# Fitting a helical minibinder to a rhodanese domain

A surface that mixes charged and oily side chains asks two things of a binder. Its hydrophobic groups need covering, while its polar groups need partners to replace the water they lose. The site considered here, on a rhodanese domain-containing protein from Methylobacterium gnaphalii, posed that problem with arginines, histidines and exposed backbone alongside methionine, tryptophan and leucine.

Target sequence: MHNTGLLDPSALSERWLVLDARSAENYRLGHWPRAIRVPVTDWETMAKQTNTDLAQDRHWRGSIGALGIDGRRPVAVYDDGRMTEAARVWFILQHFEWLPPSSMAAGPF

Starting binder, 71 residues with two helices: SYREFDENFLEQLKENVEVFQEDIKDIEEILKNPKLSPDDRKFYEEELKLTKEDVKELEGNIKILEKKLAQ

In silico complex, binder last:
Amino acid sequence: MHNTGLLDPSALSERWLVLDARSAENYRLGHWPRAIRVPVTDWETMAKQTNTDLAQDRHWRGSIGALGIDGRRPVAVYDDGRMTEAARVWFILQHFEWLPPSSMAAGPF
Amino acid sequence: SYREFDENFLEQLKENVEVFQEDIKDIEEILKNPKLSPDDRKFYEEELKLTKEDVKELEGNIKILEKKLAQ
Repeated sequence: MHNTGLLDPSALSERWLVLDARSAENYRLGHWPRAIRVPVTDWETMAKQTNTDLAQDRHWRGSIGALGIDGRRPVAVYDDGRMTEAARVWFILQHFEWLPPSSMAAGPF
Repeated sequence: SYREFDENFLEQLKENVEVFQEDIKDIEEILKNPKLSPDDRKFYEEELKLTKEDVKELEGNIKILEKKLAQ
């Protein structure tokens, strides 16, 4: 996991877009500065349904763009350390080519 | 359905705004501490600015999505 090394919050003082792939409860209890929560379970469910899957390019791009994901800022994605949730978010974002070269996925700090 | 997708996503955006507003309040309270070091004060002032900018962007996106769902 070359690009998924341990993420240091102090290293994210720039204009990184930080995505929290954890539960809503854990997100509210504490999260990385300015992290935007991504509802991974909902995204996976919709990606698996024929009428809302990733072939619905325009719809997914519109929705992901509304999170502030615009392909210009590097993206960091983190989860509870199992890496499965962060990897699922990463897969979707990579599918739509919204991960600038410096982007990374990480487990917990 | 597309409508269910948009409704779930709208709720996520609203959750993010609510949490950011709580973060703004927390940062504003931290900045009231007269013992805050100059370096920490500079850091939290920048975080406050960036968080407020993010809220404005998210609120704009929420309005756009709400209009779409009202059609």

All structures were computed, and every verdict on binding came from a prediction about the interface, with nothing measured. At each step, a script mutated the best design so far.

## Step 1: Asp23 to Leu

Binder Asp23, in the first helix, made a hydrogen bond to target His31. Replacing it with leucine was predicted to be severely damaging, and the variant could not be placed reliably on the target. Leucine is similar in size but has no polar tip, which suggests that the hydrogen bond mattered.

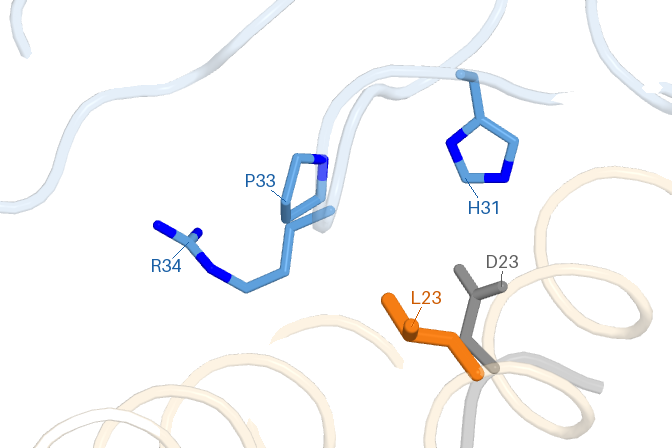
Asp23 to Leu near target His31, Pro33 and Arg34, with the old side chain gray, the new one orange and target residues blue. In every panel, a dashed line is a polar contact in that particular model; the text counts only contacts that most of the models share.

## Step 2: Asp6 to Ile and Thr51 to Glu

Binder Asp6 hydrogen-bonded to target His59, while Thr51 in the second helix grazed target Arg34. The pair of mutations was predicted to be damaging. Glu51 settled against Arg34, but Ile6 hardly reached His59, and binder Gln12 and Glu15 lost polar links to target Arg37. Those losses may have outweighed the added packing.

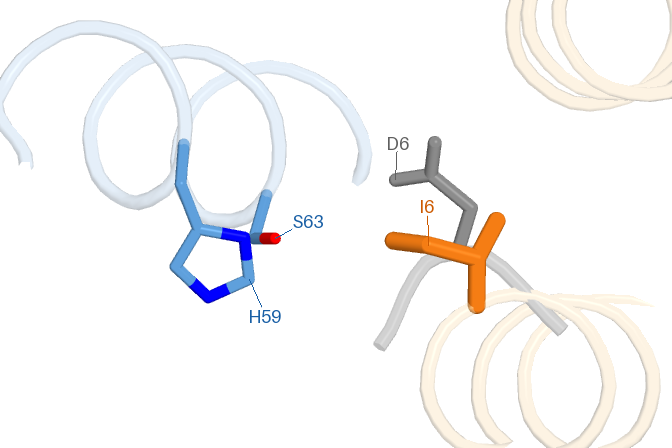
Asp6 to Ile beside target His59 and Ser63.

## Step 3: Phe5 to Val

The ring of binder Phe5 lay against target Met46, Thr52, His59, Trp60 and Ser63. Valine was predicted to be tolerated, with no clear gain, so the starting design stayed. Val5 reached only Met46 and Thr52, but binder Asn8 gained a hydrogen bond to target Asp42, perhaps compensating.

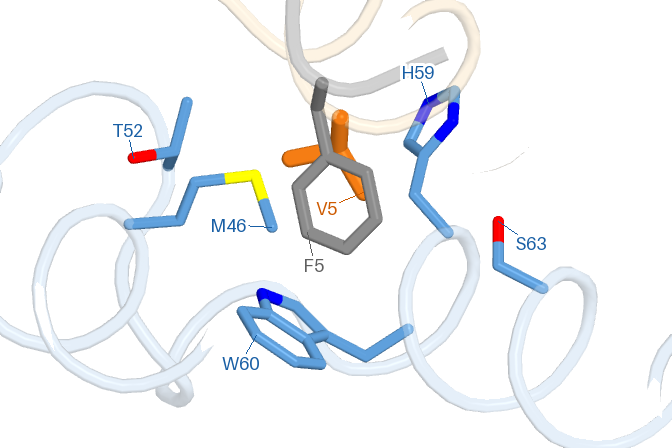
Phe5 to Val among target Met46, Thr52, His59, Trp60 and Ser63.

## Step 4: Phe5 to Tyr and Glu46 to Lys

This step added a hydroxyl to the same ring and reversed the charge of binder Glu46, which had no lasting target contact. Predicted to be advantageous, the combination became the best design so far.

Tyr5 hydrogen-bonded to target Trp43 and Ser63 and also touched Asp42, Met46 and His59, while binder Lys46 found no steady partner. The new bonds offer a plausible explanation, although the change in charge could also have helped.

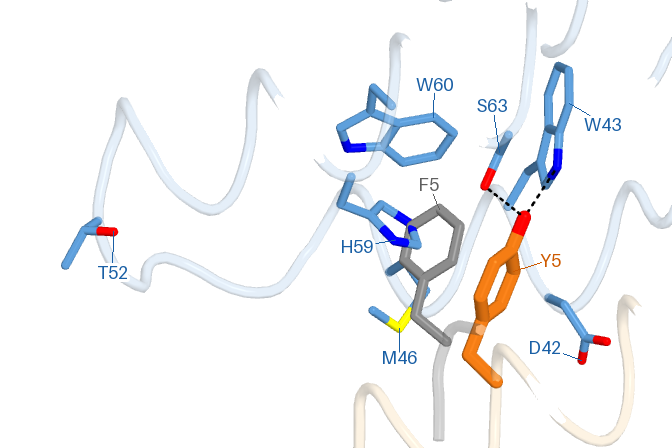
Phe5 to Tyr amid target residues including Asp42, Trp43, Met46 and Ser63.

## Step 5: Tyr5 to Asn and Asn16 to Ile

Binder Tyr5 bonded to target Trp43 and Ser63, and binder Asn16 to the backbone of target Arg37. Changing both was predicted to be highly damaging. The binder shifted, with Asn5 bonding to target His59 and Ile16 resting on target Ile36. Isoleucine's side chain cannot hydrogen-bond to a backbone, a likely cost that could not be separated from the loss of the ring.

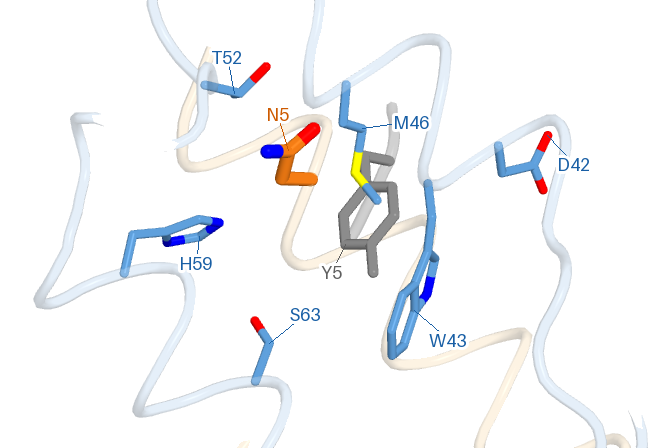
Tyr5 to Asn near target Trp43, Met46, Thr52, His59 and Ser63.

## Step 6: Glu15 to Trp and Lys49 to Ser

Binder Glu15 only brushed target Ala24 and Arg28, and binder Lys49 had no regular partner. The prediction for these mutations was damaging. Trp15 spread across target Ala24, Tyr27, Arg28 and Arg37, but binder Tyr5 traded its bond to target Trp43 for one to Gln49. The bulky indole may have disturbed the fit farther along the helix.

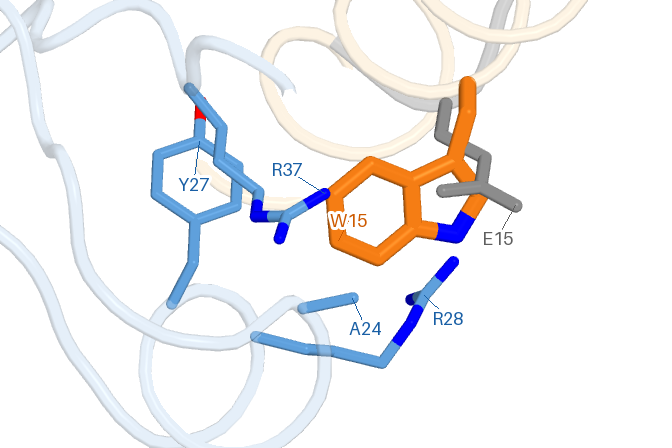
Glu15 to Trp beside target Ala24, Tyr27, Arg28 and Arg37.

## Step 7: Leu50 to Asp and Asn61 to Val

On the binder's second helix, Leu50 leaned on target Arg34, and Asn61 bonded to the backbone of target Ala66. This double mutation was predicted to be damaging. The binder adopted a different pose, with Val61 against target Trp90 and Asp50 making no stable contact. Either original contact may have helped to position the helix, and offering an acid to the arginine produced no salt bridge.

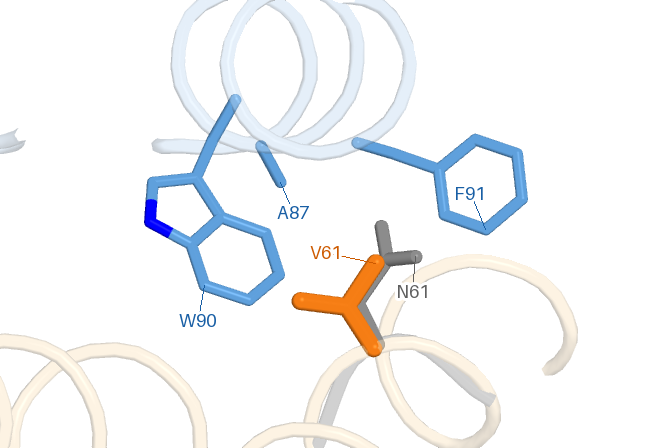
Asn61 to Val near target Ala87, Trp90 and Phe91, with the old binder laid onto the variant's pose.

## Step 8: Tyr5 to Met

Binder Tyr5 still held its hydrogen bonds to target Trp43 and Ser63. Methionine was predicted to be advantageous and was carried forward.

In a shifted pose, Met5 nestled against target Met46, Thr52, His59 and Trp60. Binder Asp6 and Asn8 gained hydrogen bonds to target His59 and Asp42, respectively. A flexible hydrophobic chain may have covered this patch while letting its neighbors reach their partners, combining some of the reach of a ring with the room left by valine.

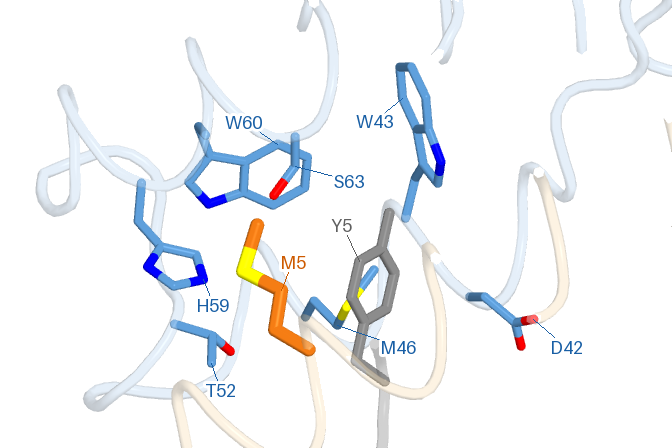
Tyr5 to Met amid target residues including Met46, Thr52, His59 and Trp60.

## Step 9: Asp23 to Tyr and Asp54 to Glu

Binder Asp23 bonded to target His31, and binder Asp54 formed a salt bridge with target Arg34. Enlarging both was predicted to be severely damaging, and no dependable pose emerged. Glutamate kept the charge at position 54, so suspicion fell on losing Asp23, as in step 1, though the longer acid might have contributed.

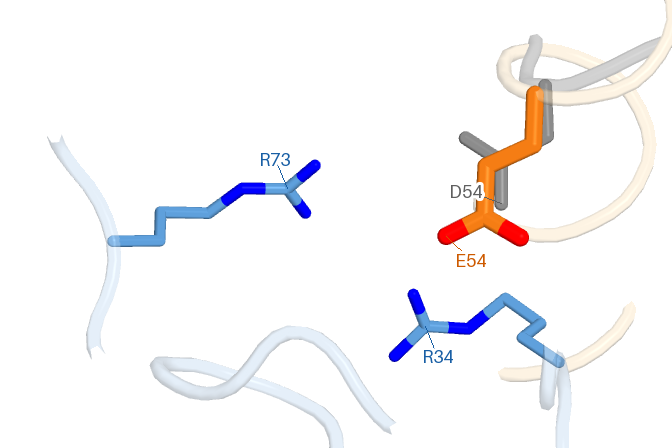
Asp54 to Glu near target Arg34 and Arg73, with the variant laid onto the earlier design's pose.

## Step 10: Phe9 to Tyr and Leu58 to Ile

Binder Phe9 sat among target Trp43, Met46, Trp60, Ser63, Ile64 and Leu67, and binder Leu58 also touched Leu67. Together the mutations were predicted to be strongly damaging. Tyr9 retained only Ser63, Ile58 lost steady contact, and binder Asn8 let go of target Asp42 and Met46. The largely oily pocket may have had no room for an added hydroxyl, although altered branching at position 58 could share the blame.

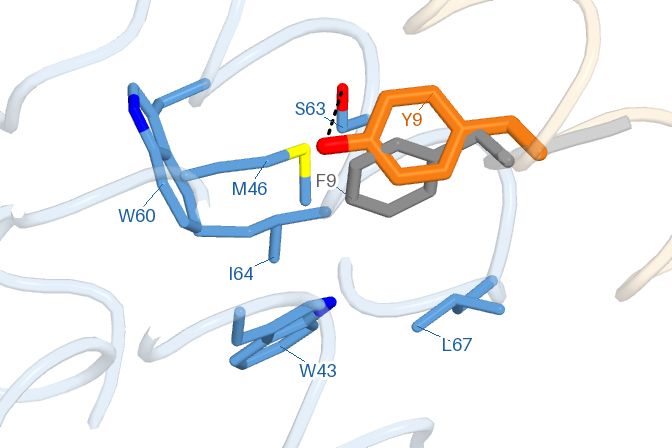
Phe9 to Tyr among target Trp43, Met46, Trp60, Ser63, Ile64 and Leu67.

## Step 11: Glu18 to Gln

Binder Glu18 made a salt bridge with target Arg28. Removing its charge was predicted to be tolerated, but the mutation was not kept. Gln18 scarcely met the arginine, so this bridge seemed dispensable, perhaps because binder Glu22 could pair with the same residue.

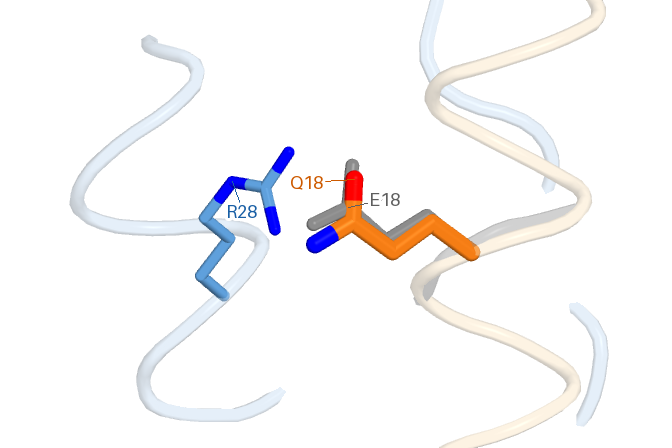
Glu18 to Gln beside target Arg28.

## Step 12: Asn16 to Asp and Val19 to Glu

Binder Asn16 bonded to target Tyr27 and the Arg37 backbone, while binder Val19 rested on target Tyr27 and Arg28. The two acids were predicted to be very damaging, leaving the binder without a reliable placement. Aspartate lacks asparagine's hydrogen-bond donor, and glutamate puts charge where a nonpolar group had been. Either could explain the result, despite the nearby arginines.

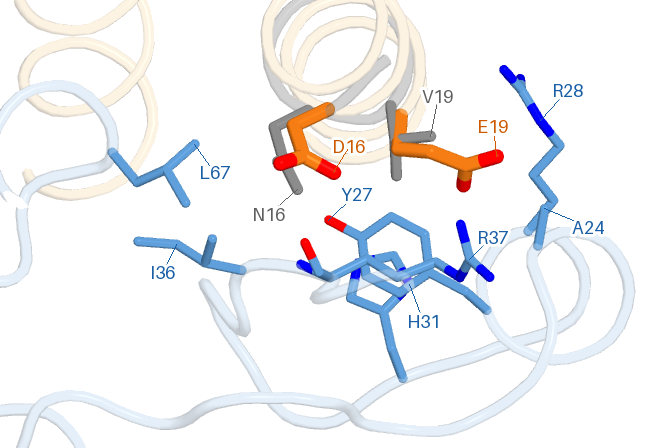
Asn16 to Asp and Val19 to Glu, laid onto the earlier design's pose near target Tyr27, Arg28, Ile36 and Arg37.

## Step 13: Phe9 to Thr and Val17 to Thr

Binder Phe9 occupied the pocket that included target Trp43, Trp60 and Leu67, whereas binder Val17 made no persistent target contact. The two threonines were predicted to be advantageous, and both joined the best design so far.

Thr9 touched only Leu67, and Thr17 remained off the interface. Binder Gln12 gained a hydrogen bond to target Arg37 and packing against Arg37 and Leu67. A smaller residue at position 9 may have let this stretch of helix sit better, but other contacts were lost, and neither mutation was tested alone.

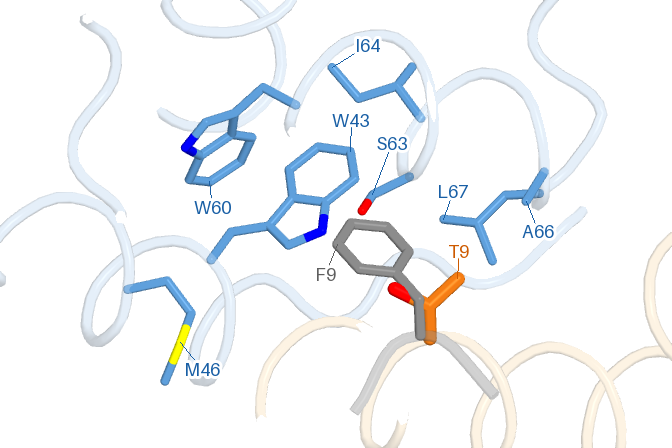
Phe9 to Thr amid target residues including Trp43, Trp60, Ile64 and Leu67.

## Step 14: Pro38 to Glu and Asp54 to Gln

Binder Pro38 had no steady target partner, and binder Asp54 paired with target Arg34. Predicted to be tolerated, the mutations brought no clear benefit and were set aside. Gln54 only skimmed target Ile36 and Arg73, but binder Glu47 picked up a salt bridge to Arg34, probably standing in for the lost one.

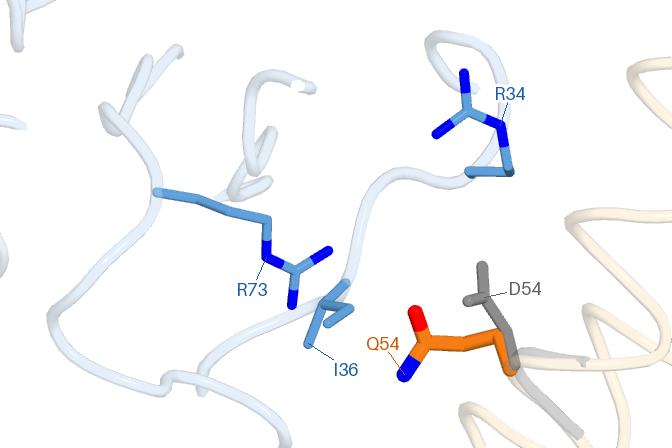
Asp54 to Gln near target Arg34, Ile36 and Arg73.

## Step 15: Asn61 to Asp

Binder Asn61 lay against target Ala66 and hydrogen-bonded to its backbone. Aspartate, nearly identical in shape, was predicted to be damaging. Asp61 lost the bond and made only glancing contact. The likely reason is that an amide can donate a hydrogen bond to a backbone carbonyl, while a carboxylate cannot.

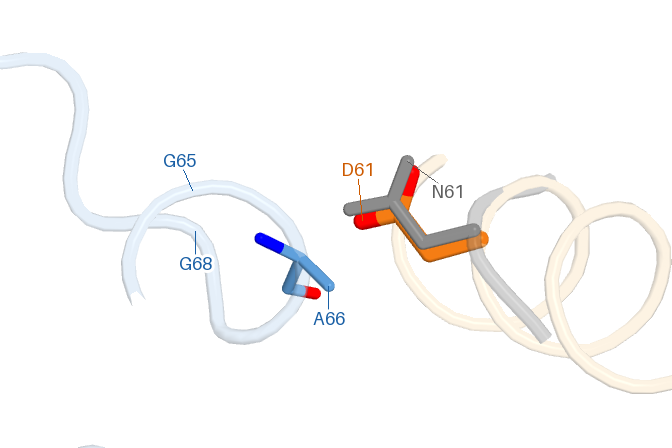
Asn61 to Asp beside target Gly65, Ala66 and Gly68.

## Step 16: Tyr2 to Pro

Binder Tyr2 touched target Gln56 and His59, bonding to the first and, through its own backbone, to the second. Proline was predicted to be tolerated, and tyrosine stayed. Pro2 preserved the backbone bond and met target Asn51 and Thr52, while the backbone of binder Ser1 bonded to target Gln49. These contacts apparently made up for the ring.

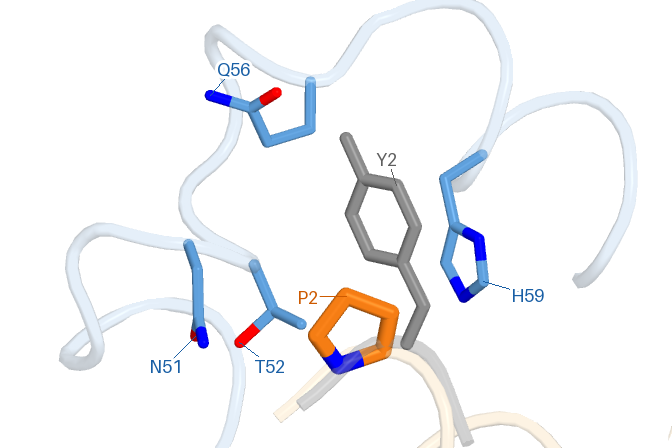
Tyr2 to Pro near target Asn51, Thr52, Gln56 and His59.

## The resulting design

The best design overall came from step 13 and carried Phe5 to Met, Phe9 to Thr, Val17 to Thr and Glu46 to Lys. It was predicted to be far better than the start, with a confidently modelled interface in which binder Lys46 now formed a salt bridge with target Glu14.

Final sequence: SYREMDENTLEQLKENTEVFQEDIKDIEEILKNPKLSPDDRKFYEKELKLTKEDVKELEGNIKILEKKLAQ

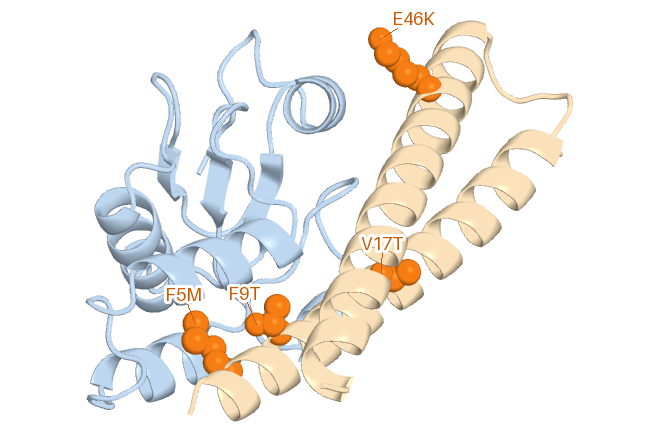
The whole final complex, with the target pale blue, the binder pale orange and side chains that differ from the start as orange spheres.

## What this target wants from a binder

The predictions favored short, well-placed polar groups on the binder: Asp23 facing target His31, and amides at positions 16 and 61 facing the backbone of target Arg37 and Ala66. Single mutations supported Asp23 and Asn61, while the case for Asn16 rested on paired changes.

For packing, they favored flexible methionine at binder position 5, against target Met46, His59 and Trp60. Threonine suited position 9, at least alongside Thr17, and nonpolar Val19 and Leu50 appeared worth keeping. Acids faced target Arg28 and Arg34, but individual bridges from binder Glu18 or Asp54 were expendable, as was the ring of Tyr2.

The predictions argued against replacing binder Asp23 with a hydrophobic or aromatic residue, and against turning the backbone-binding amides into acids. More tentatively, since each came with a second mutation, they disfavored tyrosine at position 9, tryptophan at 15 and acids at 19 or 50.